Mutations at the interface of a minibinder and prefoldin subunit 4

The starting design is a helical minibinder of 63 residues that lays its first and third helices against prefoldin subunit 4 from Plasmodiidae. Every structure and every effect on binding described here is computed, with nothing measured.

Target sequence: MGDIKQNKYDLGLDMTVDDQKKIGKFTNLHYKEPLYEHKIKMMKENIMNIDSSIDEVSLAFDSNDIMLNIGDCFFKFDLDYIEEHLEDRKSEELANLNEMELEYKTKLNEKQKLKTELYAKFGNRIDLN

Starting binder sequence: MDKIRKLFKVLKEIFRKLTEMEKNGDKDGDKDLKKKFEKAIHKEFPGWDKEDVEDFIDYIFAD

Modelled complex:
């Protein structure tokens, strides 16, 4: 297996296929890092907007606790439906955020591991910052 | 000439451009930069196996 890969060292350094893979993956992870941060920020802002909407609907529901006719009942049912929908939407978005944060943490750990391994092999010949 | 230093110099330049294009949501710019990077690698590293270069670029531009 290693013998087939010897002509891959024509870069003038002992760079294996595994080294190429590590360098490529590090570069991808480093480049994608701010994209993950931006996505997480946008998800957090969306959740805050959903929370604000839930608060507004809840206040309207509480203010409208006088029920005297069928029209008022239907209006309260519509508000309750809207609030339930918003709560479901919030729960879904929170699950998506948690998944994204876990994925991002995993990628940051992999990036740091690759950085350490690459510096260990190549030293000051490379700059990964 | 230290070829690994040269490679990382090219990578840092490409990385900066990739970050700017992805922040702006320009996925079509990715394809142009990928081609430009591939040409630069073939020019600067003509002895590098073409299949390995293709794999390397695929690692960099993976979604």
């Amino acid at each position: 297996m290693g013998d087939i890969k010897q002509n891959k060292y024509d870069l003038g350094l002992d760079m294996t296929v595994d080294d190429q893979k590590k360098i490529g993956k590090f570069t991808n992870l480093h480049y994608k890092e701010p994209l993950y941060e931006h996505k997480i920020k946008m998800m957090k802002e969306n959740i805050m907007n959903i929370d604000s909407s839930i608060d507004e609907v809840s206040l309207a529901f509480d203010s409208n606790d006088i029920m005297l006719n069928i029209g008022d009942c239907f209006f309260k049912f519509d508000l309750d439906y809207i609030e339930e929908h918003l709560e479901d939407r919030k729960s879904e978005e929170l699950a998506n955020l948690n998944e994204m944060e876990l994925e991002y943490k995993t990628k940051l750990n992999e990036k740091q591991k690759l950085k350490t391994e690459l510096y260990a092999k190549f030293g000051n010949r490379i700059d990964l910052n | 000439m230290d070829k690994i230093r040269k490679l990382f110099k090219v990578l840092k330049e490409i990385f900066r451009k990739l970050t700017e294009m992805e922040k702006n949501g320009d996925k079509d710019g990715d394809k142009d930069l990928k081609k430009k990077f591939e040409k630069a690698i073939h020019k600067e590293f003509p002895g590098w196996d073409k299949e390995d270069v293709e794999d390397f670029i695929d690692y960099i531009f993976a979604d």

Along binder helix 1, Ile4 and Phe8 cover a hydrophobic patch made of target Leu13, Ile23, Phe122, Ile126 and Leu128. Beside them, binder Asp2 and Lys12 form salt bridges with target Arg125 and Asp127, and farther on the helix passes target His30 and Tyr31. Binder Trp48, in a loop, meets target Met15 and Gln20, while Phe56, Tyr59 and Ile60 of helix 3 gather around target Gly24.

The first design changes tyrosine 59 to glutamine, and computed binding goes up. Glutamine gives up the ring's packing on target Lys21 but stays against Gly24 and Lys25, and its backbone hydrogen bonds to target Asn28. Binder Asp52 also gains a backbone hydrogen bond to target Gln20, so the helix may sit a little better. This becomes the incumbent.

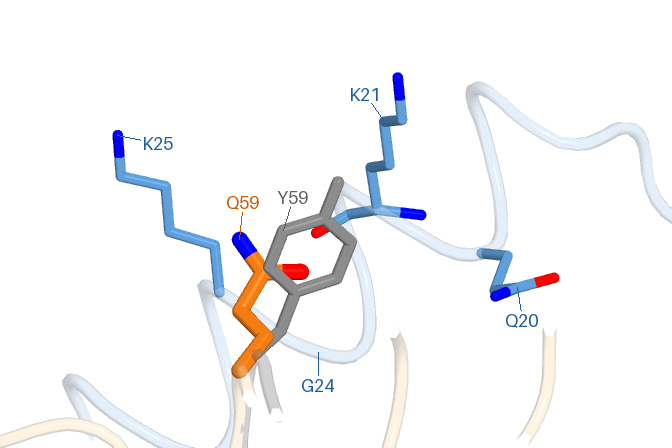
Tyrosine 59 to glutamine, with the old side chain gray, the new one orange, and target Gln20, Lys21, Gly24 and Lys25 blue. Dashes in these pictures mark polar contacts in a single prediction; the text follows the consensus of the predictions, so the two can differ.

With phenylalanine 56 to valine, predicted affinity is much lower. The ring lies across target Gln20, Ile23 and Gly24, whereas valine only grazes Gln20 and Gly24. Glycine leaves a hollow on a helix surface, and valine is probably too short to fill it.

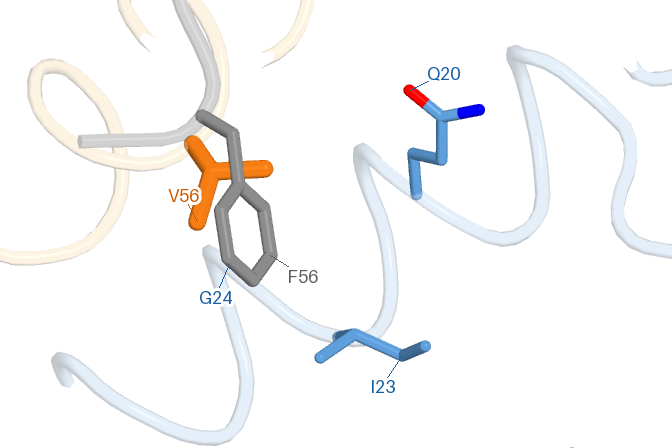
Phenylalanine 56 to valine, facing target Gln20, Ile23 and Gly24.

Mutating lysine 3 to glutamate is computed to be strongly unfavorable. The lysine rests against target Gly12 and Leu13 and hydrogen bonds to the Gly12 backbone; with glutamate, the binder cannot be placed reliably. A carboxylate cannot donate that bond, and acidic target residues nearby in sequence may repel it.

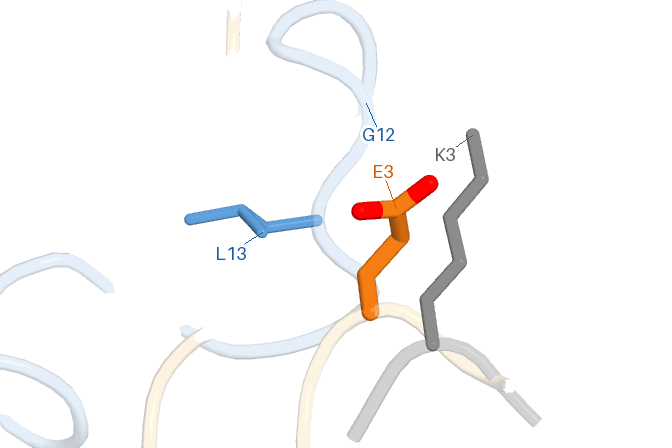
Lysine 3 to glutamate, beside target Gly12 and Leu13.

The next design combines lysine 3 to glycine, arginine 5 to alanine, leucine 18 to methionine and glutamine 59 to tyrosine, and is predicted to bind worse. Binder positions 3 and 5 lose their hydrogen bonds to the target backbone at Gly12 and Asn124, and position 18 leaves target Tyr31, while the tyrosine meets target Lys21. The binder shifts, gaining some packing but losing both helix 1 region salt bridges. No single mutation can be assigned the loss.

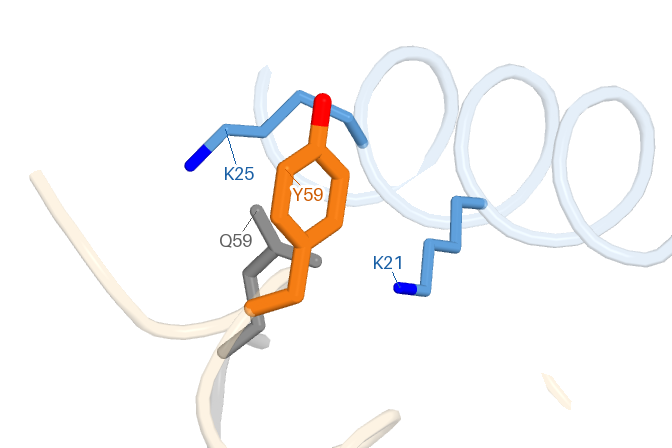
Glutamine 59 to tyrosine near target Lys21 and Lys25, with the old binder laid onto the new pose.

Computed binding goes down when isoleucine 4 to valine, arginine 5 to glutamate, phenylalanine 8 to methionine and lysine 31 to arginine come together. Valine loses target Leu13 and Phe122, methionine loses target Ile23 and Leu128, and glutamate lacks the bond to target Asn124. Binder position 31 stays clear of the interface. Thinner cover of the hydrophobic patch is a plausible cause, though it is not isolated here.

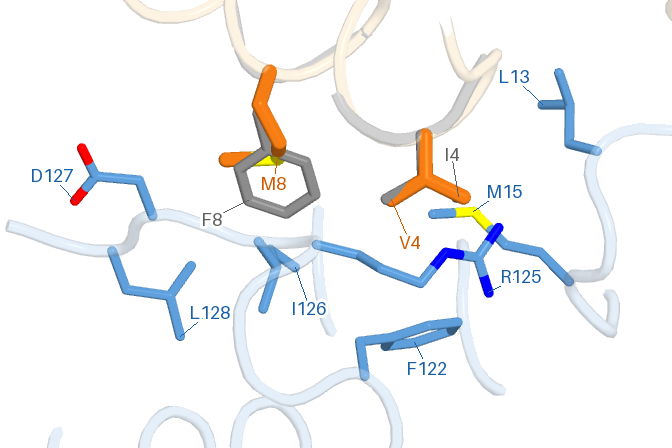
Isoleucine 4 to valine and phenylalanine 8 to methionine, among target Leu13, Met15, Phe122, Arg125, Ile126 and Leu128.

For alanine 62 to histidine, the predicted effect is negative. Either residue, in the binder's terminal loop, hydrogen bonds to target Asn28 through its backbone, and binder Phe15 even gains packing on target Thr27. The contacts do not explain the decline.

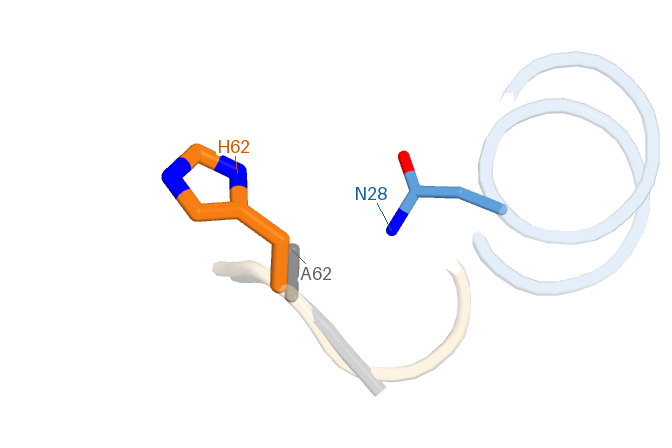
Alanine 62 to histidine, next to target Asn28.

Changing phenylalanine 15 to glutamate gives higher predicted affinity. On helix 1, the glutamate keeps the packing against target His30 and Tyr31, adds Thr27, and hydrogen bonds to His30. Binder Asp49 also picks up target Tyr9. The fairly polar surface around His30 seems to suit a side chain with a carbon stem for packing and a tip that accepts hydrogen bonds. The incumbent now carries Glu15 and Gln59.

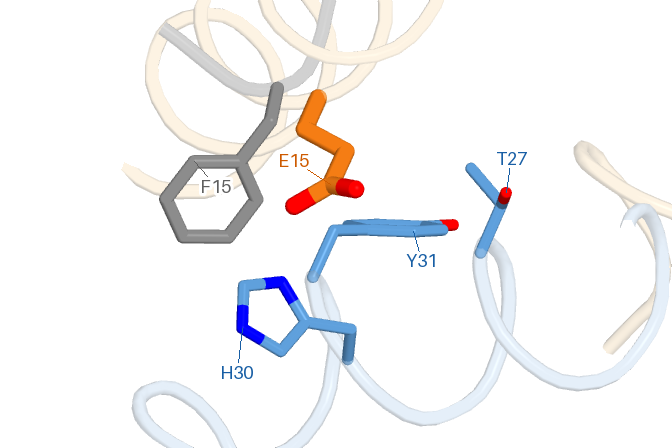
Phenylalanine 15 to glutamate, against target Thr27, His30 and Tyr31.

Aspartate 63 to asparagine leaves computed binding about level, and the incumbent stays. The binder's last residue bonds to target Lys32 through its backbone in both cases, which may be why the side chain's charge matters little.

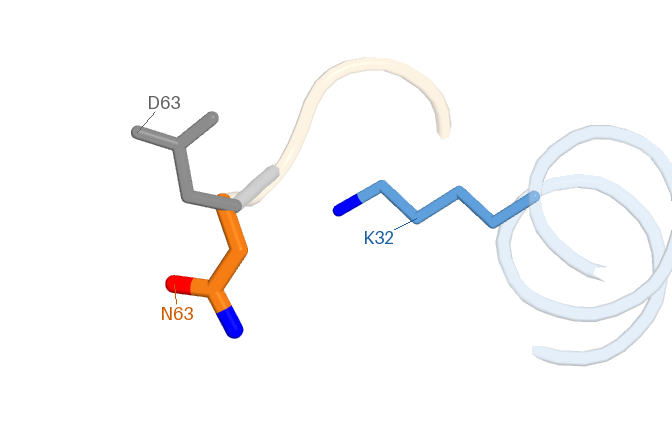
Aspartate 63 to asparagine, near target Lys32.

With lysine 23 to tyrosine, predicted affinity is essentially unchanged. The lysine, on helix 1, has no lasting target contact, while tyrosine reaches target Leu35 and His38 and hydrogen bonds to the Pro34 backbone. These added contacts at the rim bring no evident benefit, and the mutation is not kept.

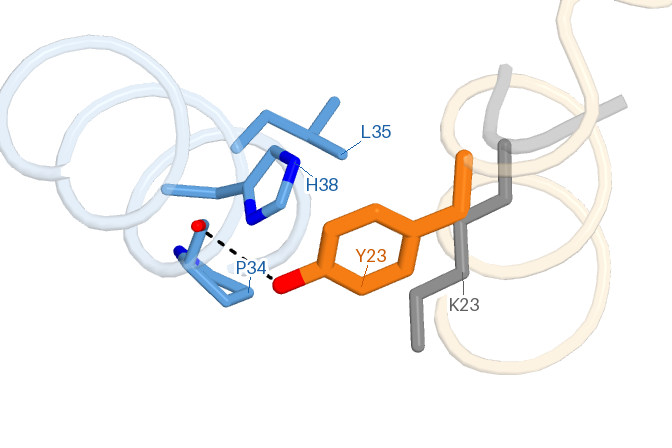
Lysine 23 to tyrosine, beside target Pro34, Leu35 and His38.

The predicted effect of isoleucine 60 to valine is neutral. Valine preserves the packing on target Gly24 and Thr27 and the backbone bond to Asn28. Neighboring binder Gln59 loses two hydrogen bonds, while binder Leu11 gains target Thr27. A smaller branched residue seems adequate, but the incumbent retains isoleucine.

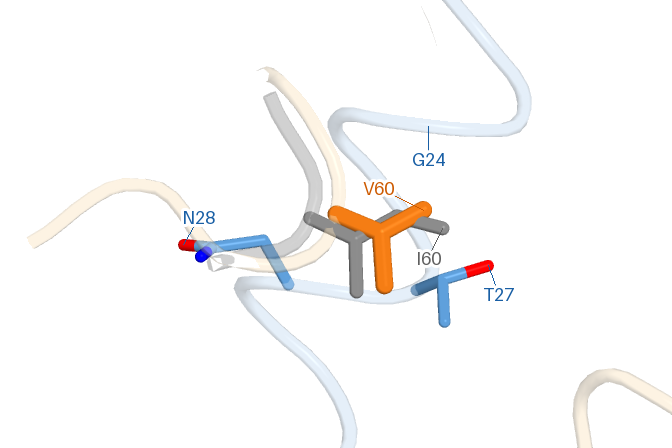
Isoleucine 60 to valine, facing target Gly24, Thr27 and Asn28.

A design with phenylalanine 8 to glycine, glutamate 22 to arginine, glutamine 59 to histidine and alanine 62 to isoleucine is predicted to bind far worse. It has no dependable pose, so new contacts cannot be read. All four original residues touch the target. Removing the ring from target Ile23, Ile126 and Leu128, with a helix-weakening glycine in its place, is a likely contributor.

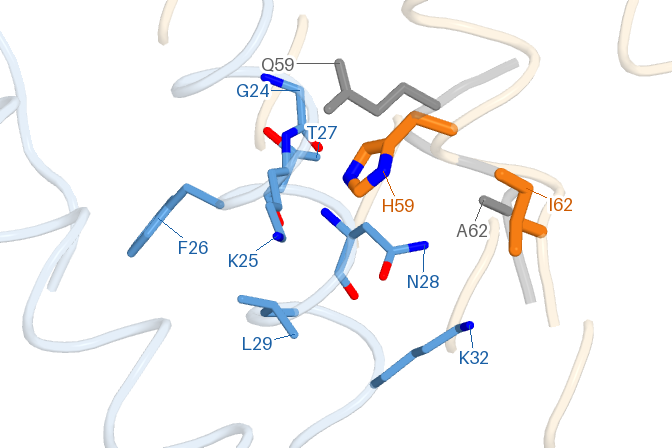
Glutamine 59 to histidine and alanine 62 to isoleucine, laid onto the earlier pose near target Gly24, Lys25, Asn28 and Lys32.

Together, phenylalanine 8 to tyrosine, phenylalanine 56 to tryptophan, phenylalanine 61 to leucine and alanine 62 to arginine send computed binding sharply down. Again the binder's placement is uncertain. Binder Phe8 and Phe56 both contact target Ile23, and larger, more polar rings may not fit there, although the two mutations near target Asn28 could also contribute.

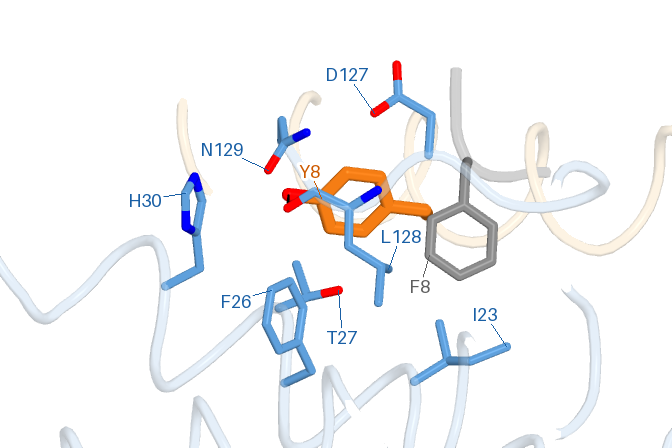
Phenylalanine 8 to tyrosine, among target residues including Ile23, Phe26, Thr27 and Leu128.

Predicted affinity is far lower for aspartate 2 to asparagine, leucine 18 to threonine, phenylalanine 45 to asparagine and glycine 47 to serine in combination. The salt bridge to target Arg125 disappears, though threonine still touches target Tyr31. Binder Trp48 loses its hydrogen bond to target Gln20, perhaps because the mutations at 45 and 47 disturb its loop.

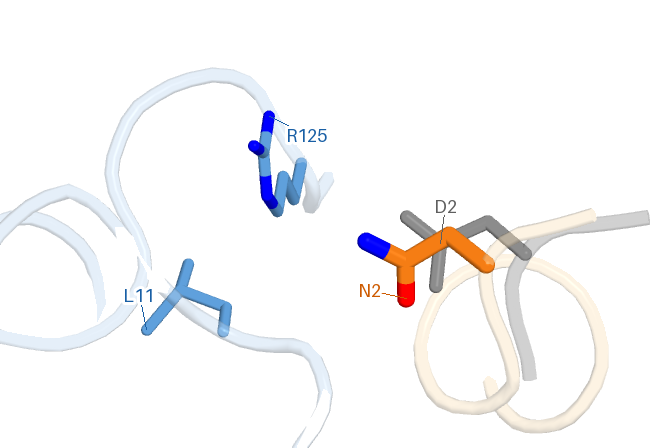
Aspartate 2 to asparagine, with target Leu11 and Arg125.

On its own, isoleucine 4 to valine makes little difference to computed binding and is not adopted. Valine holds target Phe122 and Arg125 and trades Leu13 for Met15. This suggests that the earlier loss in a design containing it depended on the accompanying mutations.

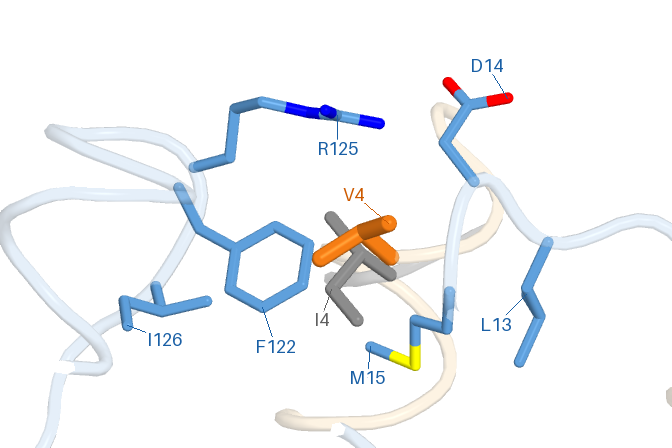
Isoleucine 4 to valine, near target Leu13, Met15, Phe122 and Arg125.

The design with aspartate 2 to serine is predicted to bind about as well as the incumbent, which stays. Serine only brushes target Arg125, so the salt bridge appears dispensable, as exposed ones often are. Its loss alone probably does not account for the large drop in the design with asparagine here.

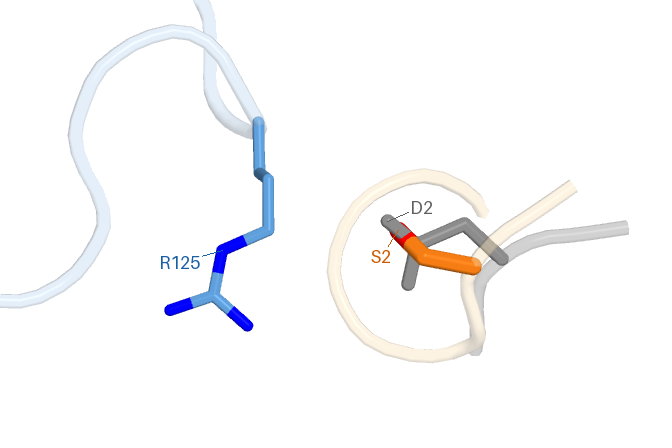
Aspartate 2 to serine, beside target Arg125.

Combining glutamate 15 to alanine, glutamine 59 to leucine, phenylalanine 61 to histidine and alanine 62 to phenylalanine is computed to be very unfavorable. Alanine cannot hydrogen bond to target His30, leucine leaves target Lys21, Gly24 and Lys25 for Gln20, and position 62 loses its backbone bonds to target Asn28 and Lys32. Binder His61 picks up a backbone bond to Asn28, apparently too little to offset losses at both helices.

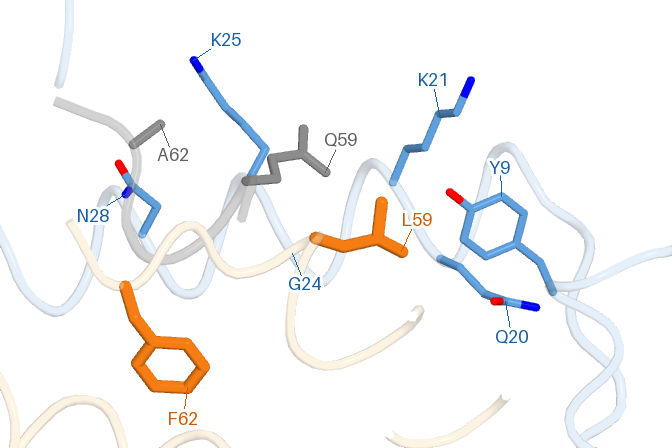
Glutamine 59 to leucine and alanine 62 to phenylalanine, near target Gln20, Lys21, Gly24, Lys25 and Asn28.

Combining isoleucine 4 to valine, methionine 21 to leucine, isoleucine 57 to valine and glutamine 59 to tyrosine has a positive predicted effect. Val4 keeps target Phe122 and Arg125, and Tyr59 lies along target Lys21, Gly24 and Lys25 without glutamine's hydrogen bonds. Binder Thr19 gains packing on target Pro34. Positions 21 and 57 make no persistent target contact and might act through the binder's own packing, but the contacts do not settle the cause. All four mutations pass into the incumbent.

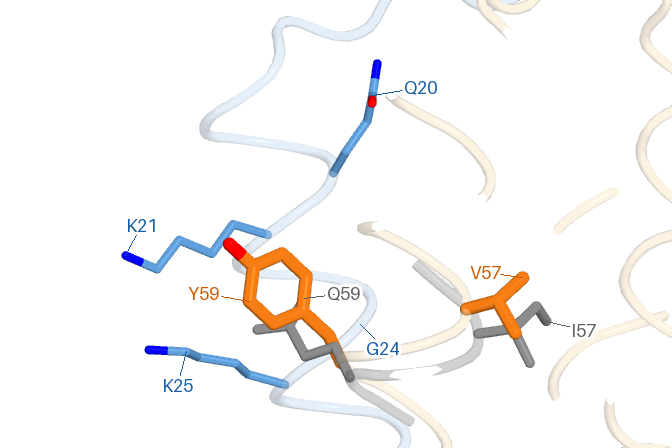
Glutamine 59 to tyrosine and isoleucine 57 to valine, with target Gln20, Lys21, Gly24 and Lys25.

With isoleucine 60 to histidine, computed binding goes down steeply. Isoleucine fits against target Gly24 and Thr27, and the histidine design has no trustworthy pose. Since valine is tolerated, this close approach probably needs a compact nonpolar side chain.

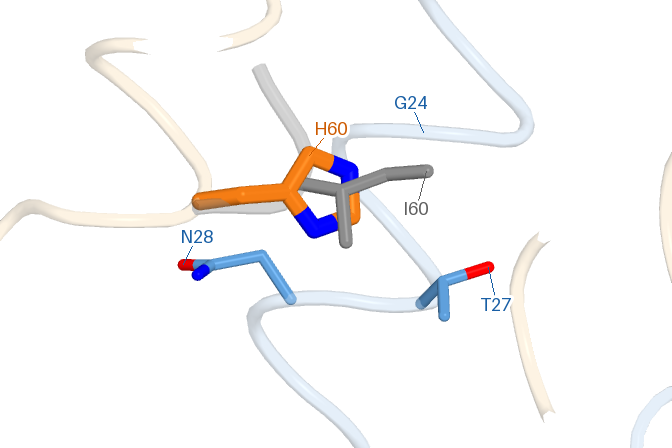
Isoleucine 60 to histidine, facing target Gly24, Thr27 and Asn28.

The best design overall is therefore the incumbent carrying Val4, Glu15, Leu21 and Val57, with position 59 back at its original tyrosine. Its predicted affinity is far higher than that of the start, and its interface is modelled with confidence.

Final binder sequence: MDKVRKLFKVLKEIERKLTELEKNGDKDGDKDLKKKFEKAIHKEFPGWDKEDVEDFVDYIFAD

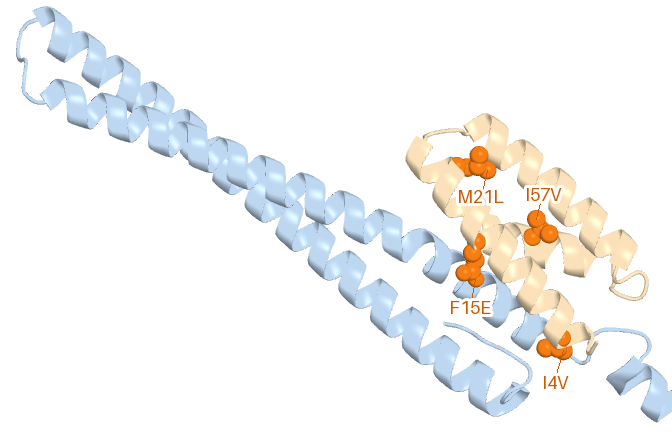
The final complex, with the target pale blue, the binder pale orange and side chains that differ from the start as orange spheres.

The predictions favor a binder that covers target Ile23 and Gly24 with well-fitted nonpolar side chains: phenylalanine at 56, isoleucine or valine at 60, and phenylalanine at 8, though that position is varied only in combinations. Binder position 4 accepts isoleucine or valine against target Phe122, and 59 takes glutamine or tyrosine depending on the surrounding sequence. Around this core, they favor glutamate at 15 for target His30, lysine at 3, an undisturbed Trp48 loop by target Gln20, and alanine at 62, whose backbone bonds to target Asn28. The charges at binder positions 2 and 63 and extra rim contacts at 23 count for little. The changes to avoid, by these predictions, are a small residue like valine at 56, an acid at 3, histidine at 60 and added bulk at 62.